Mutating a nanobody against a RelE/StbE family toxin

The target is an addiction module toxin of the RelE/StbE family, from Spirosomataceae: MRIYTRGTLRTFWDHHPDARPALEFWHDAVEKNSFQNPNEVIRFFKNADTVGNSRIVFNITHNKYRLIAKFEYERQLVFVRFIGSHKEYDKITDIKNI

The starting nanobody, numbered sequentially along its chain, is: EVQLVESGGGLVQPGGSLTLSCAASGFTDDILAMAWYRQAPGKKRELVAGVYFNGIKFYMDSVKGRFTISRDNAKNSVYLQMNSLRAEDTAVYYCAAASSDEEKGLDLYWGQGTLVTVSS

Folding the sequences together gives this model.
């Protein structure tokens, strides 16, 4: 699948270097695979959660960070919607529309 | 305890070959992928090759056709066959495993590294 954008992830891990290995793995895994539905994504990543409106939440780096991505399976596109600390994630009021 | 143990590093002449091995132990969940990274002095660690648990393999462009990654799922082991070695391949090579558990989420686990030196 194609990701929009790696630059968003790079900007984050430039300020949070401990997130870089897991986020690079996530980016490369999504890029190298052709997931067809949310169940395939969750089966691959194990501890990912669906949150509605084609969005999936990933726990990153010992539960320190949250990544939210929107998956468009027919187009094979993935949009990074949020990357931040667990504390910043908890402040999101309408997660399915972020 | 999670452990990754590398072996097979050493000194080799340009054009030579080496096989790196990595054995993983202590993982309670499935290993999502195993990979080789390398770090040359004064440079950032870079991904060399990897294999996902579904069998998909990937390589950095500069090693395609020279390096071959393989995985033995029964032994939780990964191997890197390095052929046609060049001086630019000189680095410490690290085995990595990607795993995810309910409490810690997605993370990478690293071996201690094995030195590969390509020199005349």
């Amino acid at each position: 699948m194609r990701i929009y954008t790696r630059g968003t992830l790079r900007t984050f891990w430039d300020h949070h270097p401990d997130a870089r290995p897991a986020l690079e793995f996530w980016h490369d895994a999504v890029e190298k695979n052709s997931f067809q539905n949310p169940n395939e994504v969750i089966r691959f990543f194990k501890n990912a959660d669906t949150v509605g409106n084609s969005r999936i939440v990933f726990n990153i780096t010992h539960n320190k960070y949250r990544l939210i991505a929107k998956f468009e399976y027919e187009r094979q596109l993935v949009f990074v919607r949020f990357i931040g600390s667990h504390k910043e994630y908890d402040k999101i009021t309408d997660i399915k529309n972020i | 305890e999670v452990q990754l143990v590398e072996s097979g590093g050493g000194l080799v002449q340009p054009g030579g070959s080496l096989t790196l091995s990595c054995a993983a132990s202590g993982f309670t969940d499935d290993i999502l992928a195993m990979a080789w990274y390398r770090q040359a002095p004064g440079k950032k660690r870079e991904l060399v090759a990897g294999v996902y648990f579904n069998g998909i393999k990937f390589y950095m462009d500069s090693v395609k056709g020279r390096f071959t990654i393989s995985r033995d799922n029964a032994k939780n082991s990964v191997y890197l066959q390095m052929n046609s070695l060049r001086a630019e391949d000189t680095a410490v090579y690290y085995c990595a495993a990607a795993s995810s558990d309910e409490e810690k989420g997605l993370d990478l686990y690293w071996g201690q590294g094995t030195l590969v030196t390509v020199s005349s």

All structures and binding effects here are computed predictions, and experiments might show something different.

Should the binder's Phe58 to Tyr be considered a gain-of-binding mutation? No, it is predicted to be neutral. Either ring at this CDR2 position rests against target Lys32, and the added hydroxyl finds no partner. The starting design remains the baseline.

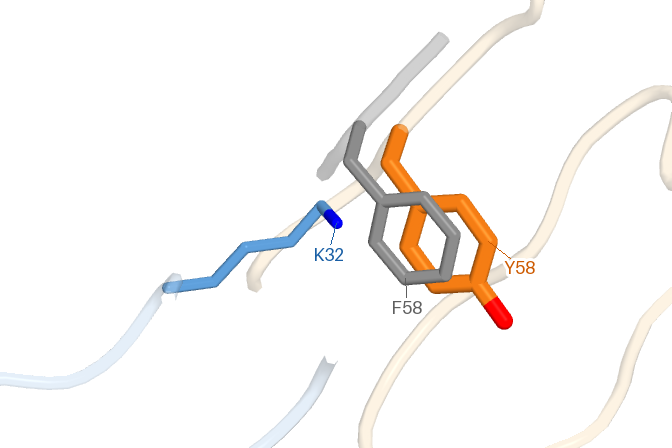
Phe58 to Tyr beside target Lys32, with the old side chain gray, the new one orange and the target's residues blue. Dashes in these pictures mark polar contacts in a single prediction; a bond that most other predictions lack is treated as absent in the text.

Does binding survive Lys104 to Thr intact? Yes, predicted binding is intact, though no better, so Lys104 stays. Both residues lie against target His62 and form backbone-to-backbone hydrogen bonds with target His62 and Asn63. This part of CDR3 probably depends more on its main chain than on its side chain.

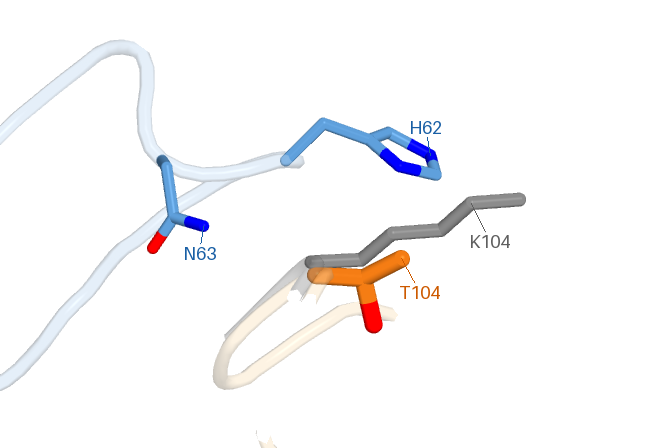
Lys104 to Thr, with target His62 and Asn63.

Is Asn54 to Thr, in CDR2, harmful or helpful to the complex? Neither; it is modelled as roughly neutral and is not kept. A hydrogen bond to target Asn33 gives way to a glancing contact with target Phe44, which suggests that the bond contributes little.

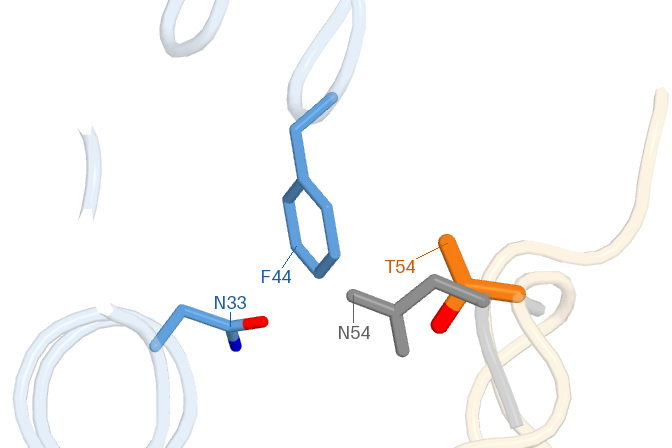
Asn54 to Thr, with target Asn33 and Phe44.

Does Tyr52 to Arg disrupt association with the target? Yes, predicted association is severely disrupted, and the baseline stands. This CDR2 tyrosine nestles among target Phe25, Ala29, Lys32 and Phe44 and hydrogen-bonds to the target backbone at Asp28 and Ala29. The variant cannot be placed reliably, but a positive charge plausibly suits neither the hydrophobic patch nor the nearby lysine.

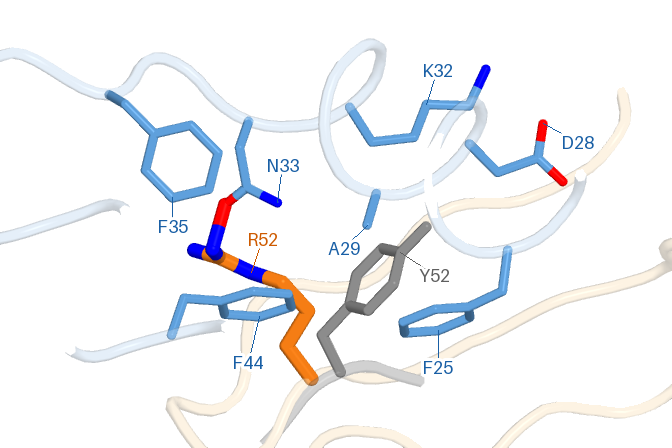
Tyr52 to Arg among target residues including Phe25, Ala29, Lys32 and Phe44.

With Tyr52 to Phe, Asn54 to Arg and Leu106 to Asp, would the binder hold on more firmly? No, it is expected to hold far less firmly, and all three are dropped. No dependable structure emerges. In the baseline, CDR3's Leu106 sits against target Phe25, Trp26, Phe45 and Ile60, where burying a carboxylate should be costly. That is a likely cause, although this round also removes the hydrogen-bonding groups of binder Tyr52 and Asn54, and the effects cannot be separated.

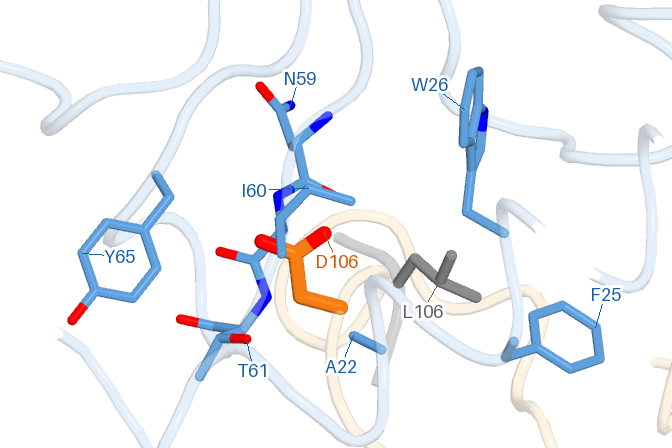
Leu106 to Asp laid onto the earlier design's pose, near target Phe25, Trp26 and Ile60.

Do Tyr52 to Thr, Phe53 to Asn and Gly105 to Arg make a gain-of-binding variant? No, the predicted loss is large, and none is kept. The mutations remove two CDR2 rings that contact target Phe44 and put a bulky residue where a CDR3 glycine grazes target Asn59. Lost packing and crowding are both possible, but the variant's binding geometry is too uncertain to tell.

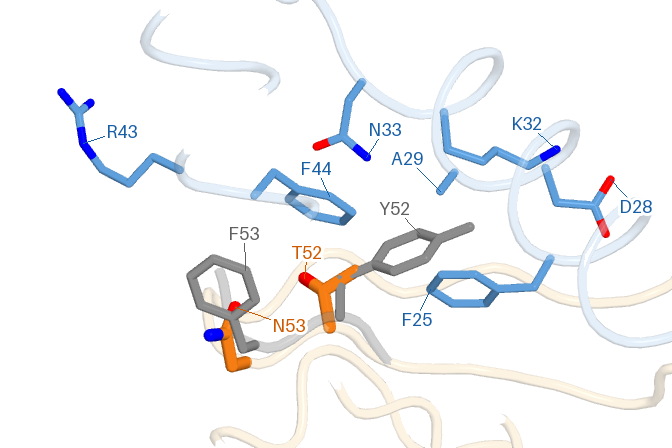
Tyr52 to Thr and Phe53 to Asn laid onto the earlier design's pose, near target Phe25, Lys32 and Phe44.

Does binding survive Ser100 to Asn? Yes, and it is predicted to improve. This CDR3 position retains its backbone hydrogen bond to target Asn47, while the new side chain leans on that residue and hydrogen-bonds to the backbone of target Phe45. The longer amide seems to reach a partner that serine cannot. Asn100 joins the baseline.

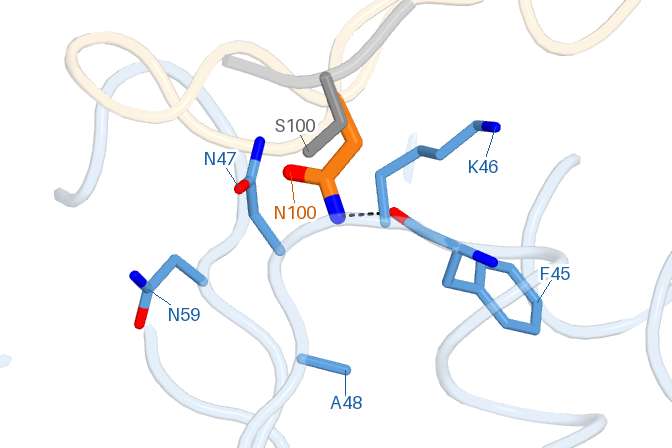
Ser100 to Asn, near target Phe45, Lys46 and Asn47.

Is the binder's Leu32 to Ile harmful or helpful? Helpful, by prediction, and Ile32 is carried forward. Both isomers at this CDR1 position touch target Phe25, Phe45 and Lys46. Elsewhere, binder Asn100 gains a hydrogen bond to the backbone of target Asn47, while binder Asp30 loses its salt bridge to target Lys46. Different branching may settle the loops better, but the contacts do not clearly explain the gain.

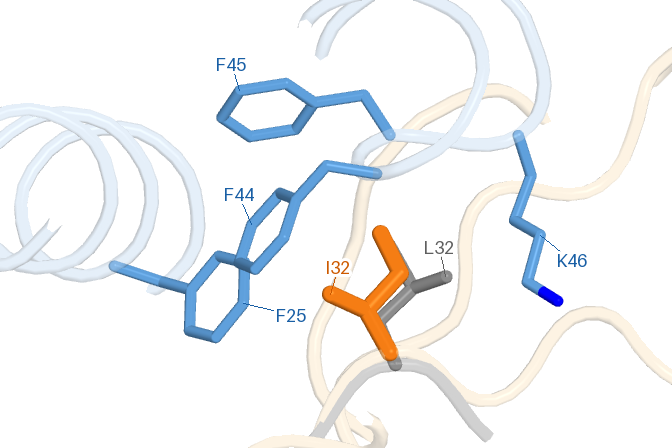
Leu32 to Ile, with target Phe25, Phe44, Phe45 and Lys46.

Does Glu102 to Arg disrupt association? No, computed association is unaffected, and the baseline keeps Glu102. Either residue only brushes target Asn47 and Asn59, so in this arrangement the CDR3 charge reversal apparently has little to act on.

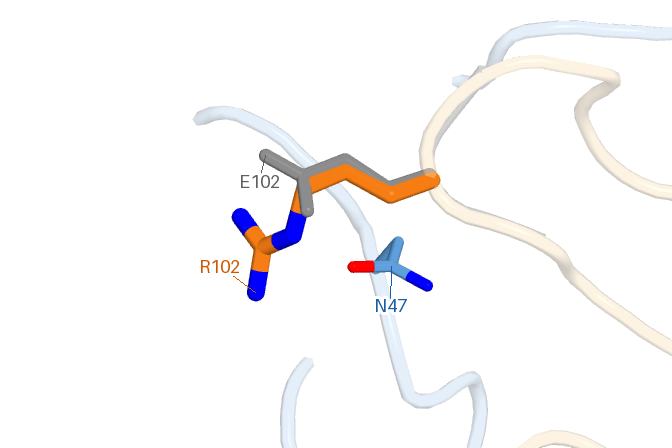
Glu102 to Arg beside target Asn47.

Would changing Asp30 to Glu, in CDR1, give the binder a firmer hold? No, the predicted hold is weaker, so Asp30 stays. Aspartate scarcely reaches target Lys46, whereas glutamate lies against it and forms a salt bridge. These contacts do not explain the loss, and they show that an added ion pair does not guarantee a better design.

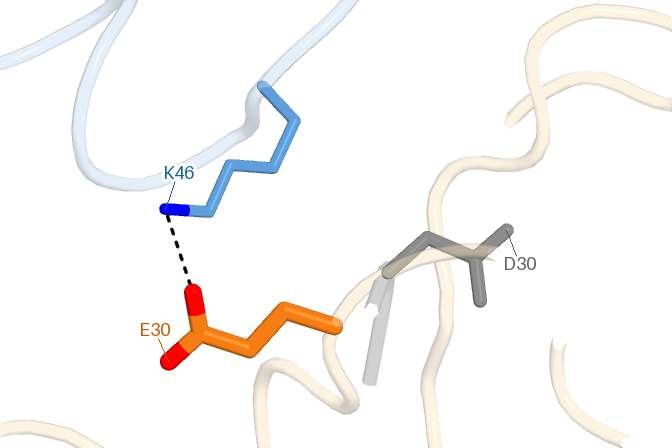
Asp30 to Glu beside target Lys46.

Should Tyr52 to Pro, Glu102 to Arg and Asp107 to Thr together be considered a gain-of-binding variant? Yes, predicted binding improves, and all three enter the baseline. Of the tyrosine's contacts, Pro52 keeps only target Phe44. Arg102 now makes a salt bridge with target Asp49 and a backbone hydrogen bond to target Asn59. Also in CDR3, Asp107 touches target Thr61 and hydrogen-bonds to target His62, whereas Thr107 rests on that histidine and bonds to its backbone.

The binder's framework gains contacts too: Tyr37 meets target Pro21 and hydrogen-bonds to its backbone, and the backbone of Leu47 bonds to target Glu24. Binder Asn54 loses its bond to target Asn33, and binder Leu108 leaves target Phe25. The nanobody appears to reseat itself, which could explain why Arg102, neutral alone, now finds a partner. No single mutation can take the credit for this round.

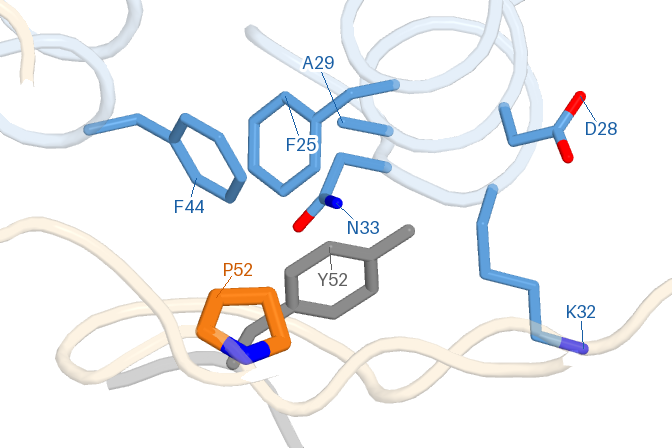
Tyr52 to Pro among target residues including Phe25, Ala29, Lys32 and Phe44.

Does binding come through Phe58 to Trp intact? No, it is predicted to weaken, and Phe58 is retained. In this baseline the phenylalanine covers target Phe25, Asp28, Ala29 and Lys32. Tryptophan trades Asp28 and Ala29 for target Phe44. Although binder Leu108 regains target Phe25, the contacts just gained by binder Tyr37 and Leu47 disappear. The larger ring may tip the framework away from the target helix.

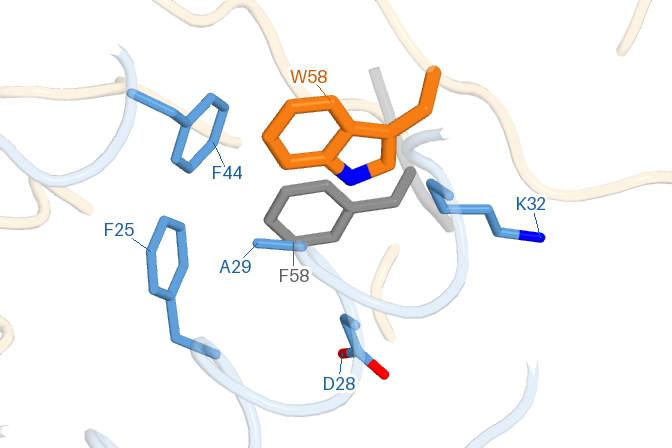
Phe58 to Trp, with target Phe25, Asp28, Ala29, Lys32 and Phe44.

Is Glu103 to Asp harmful or helpful to the complex? Neither; predicted binding is about the same, so the baseline is unchanged. Both acids in CDR3 merely skim target Asn59 and Asn63. Binder Lys64 approaches the like charge of target Lys32, and binder Ile56 loses its contact with that residue, with no evident net cost.

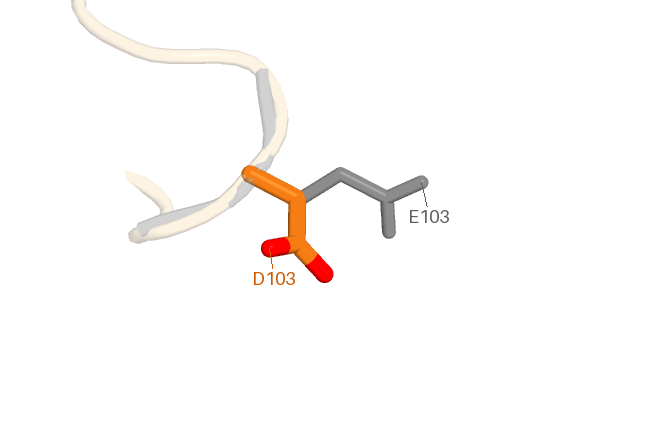
Glu103 to Asp, with no target residue close enough to be drawn.

Does Gly105 to Ser disrupt the binder's association? Yes, modelled association weakens, and glycine stays. Where glycine hardly meets target Asn59, serine presses on target Asn59, Ile60 and His62 and hydrogen-bonds to the backbone of Asn63. CDR1 gains contacts as well. However, binder Asn100 exchanges its hydrogen bonds with target Asn47 for simple packing, and binder Lys104 loses its backbone pairing with target His62. A side chain here probably pushes CDR3 out of alignment.

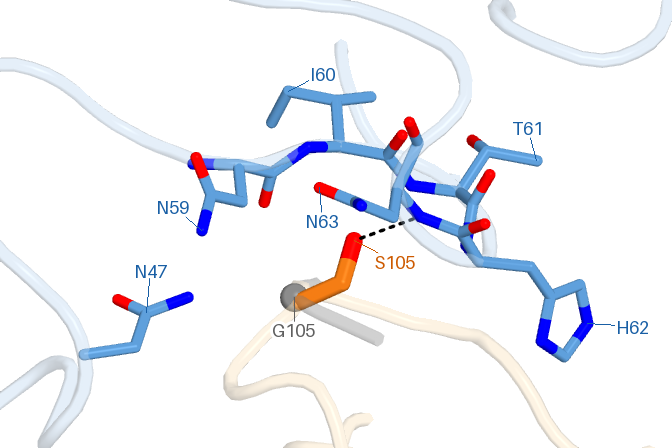
Gly105 to Ser, with target Asn47 and Asn59 through Asn63.

With Asn100 to Gln, Arg102 to His and Leu108 to Tyr, would the binder grip more firmly? No, it is expected to grip far less firmly, and the set is discarded. These CDR3 mutations lengthen the amide that bonds to the target backbone at Phe45 and Asn47, remove the arginine paired with target Asp49, and enlarge the residue lying on target Pro21 and Ala22. Any could matter, and this round yields no trustworthy structure to distinguish them.

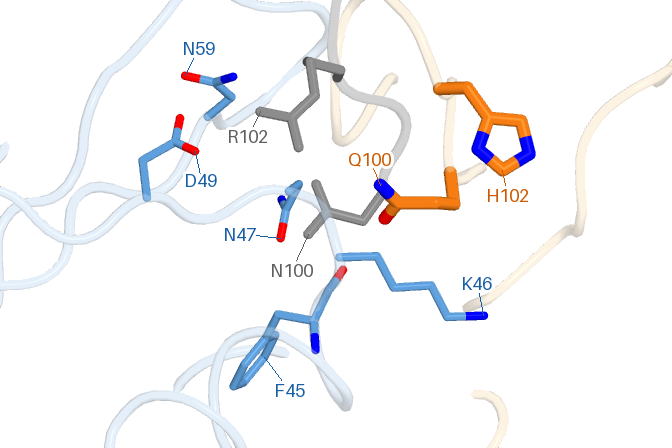
Asn100 to Gln and Arg102 to His, near target Phe45, Asn47, Asp49 and Asn59.

Should Glu103 to Leu count as a gain-of-binding mutation? No, it is predicted to be neutral and is not adopted. Leucine, like glutamate, makes only marginal contact with target Asn59 and Asn63. Taken with the aspartate result, this suggests that the side chain lies largely outside the interface.

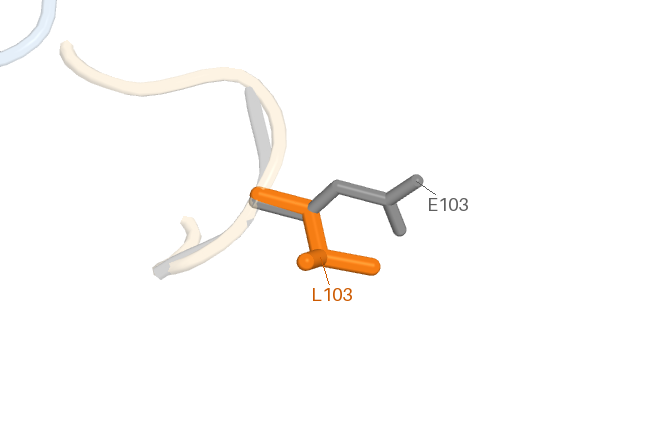
Glu103 to Leu, with no target residue near enough to be shown.

The best design carries Leu32 to Ile, Tyr52 to Pro, Ser100 to Asn, Glu102 to Arg and Asp107 to Thr. It is predicted to bind far better than the start, with a confidently modelled interface. Its sequence is: EVQLVESGGGLVQPGGSLTLSCAASGFTDDIIAMAWYRQAPGKKRELVAGVPFNGIKFYMDSVKGRFTISRDNAKNSVYLQMNSLRAEDTAVYYCAAASNDREKGLTLYWGQGTLVTVSS

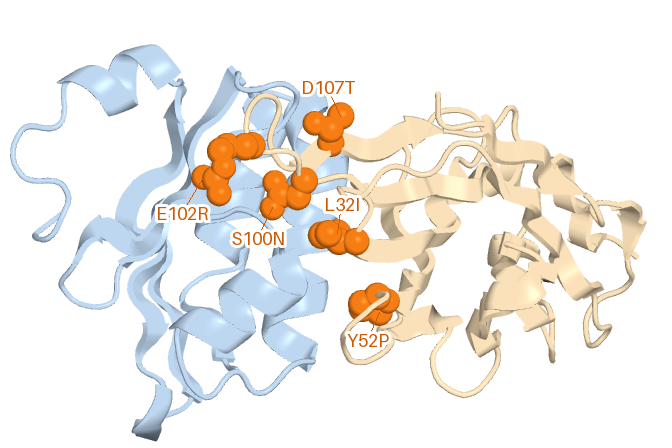
The whole final complex, with the target pale blue, the binder pale orange and side chains that differ from the start as orange spheres.

The predictions favor a binder that covers the hydrophobic surface around target Phe25 with well-fitted nonpolar side chains: Ile32 in CDR1, Phe58 in CDR2 and Leu106 in CDR3, the last also reaching target Trp26 and Ile60. Binder Tyr37, Leu108 and Trp110 extend that cover to target Pro21. They also favor a CDR3 whose backbone at positions 104 and 106 pairs with the target stretch from Asn59 to Asn63, with glycine at 105 and an asparagine at 100 to reach the target backbone at Phe45 and Asn47. Binder Pro52, Arg102 and Thr107 are favored as a set, while positions 54, 103 and 104 tolerate the single mutations tried.

On the binder, the predictions argue against arginine at 52, tryptophan at 58, glutamate at 30, a side chain at 105 and, less certainly, a charge at 106. New local contacts seem to be worth little when they cost the backbone hydrogen bonds that align the nanobody on this target.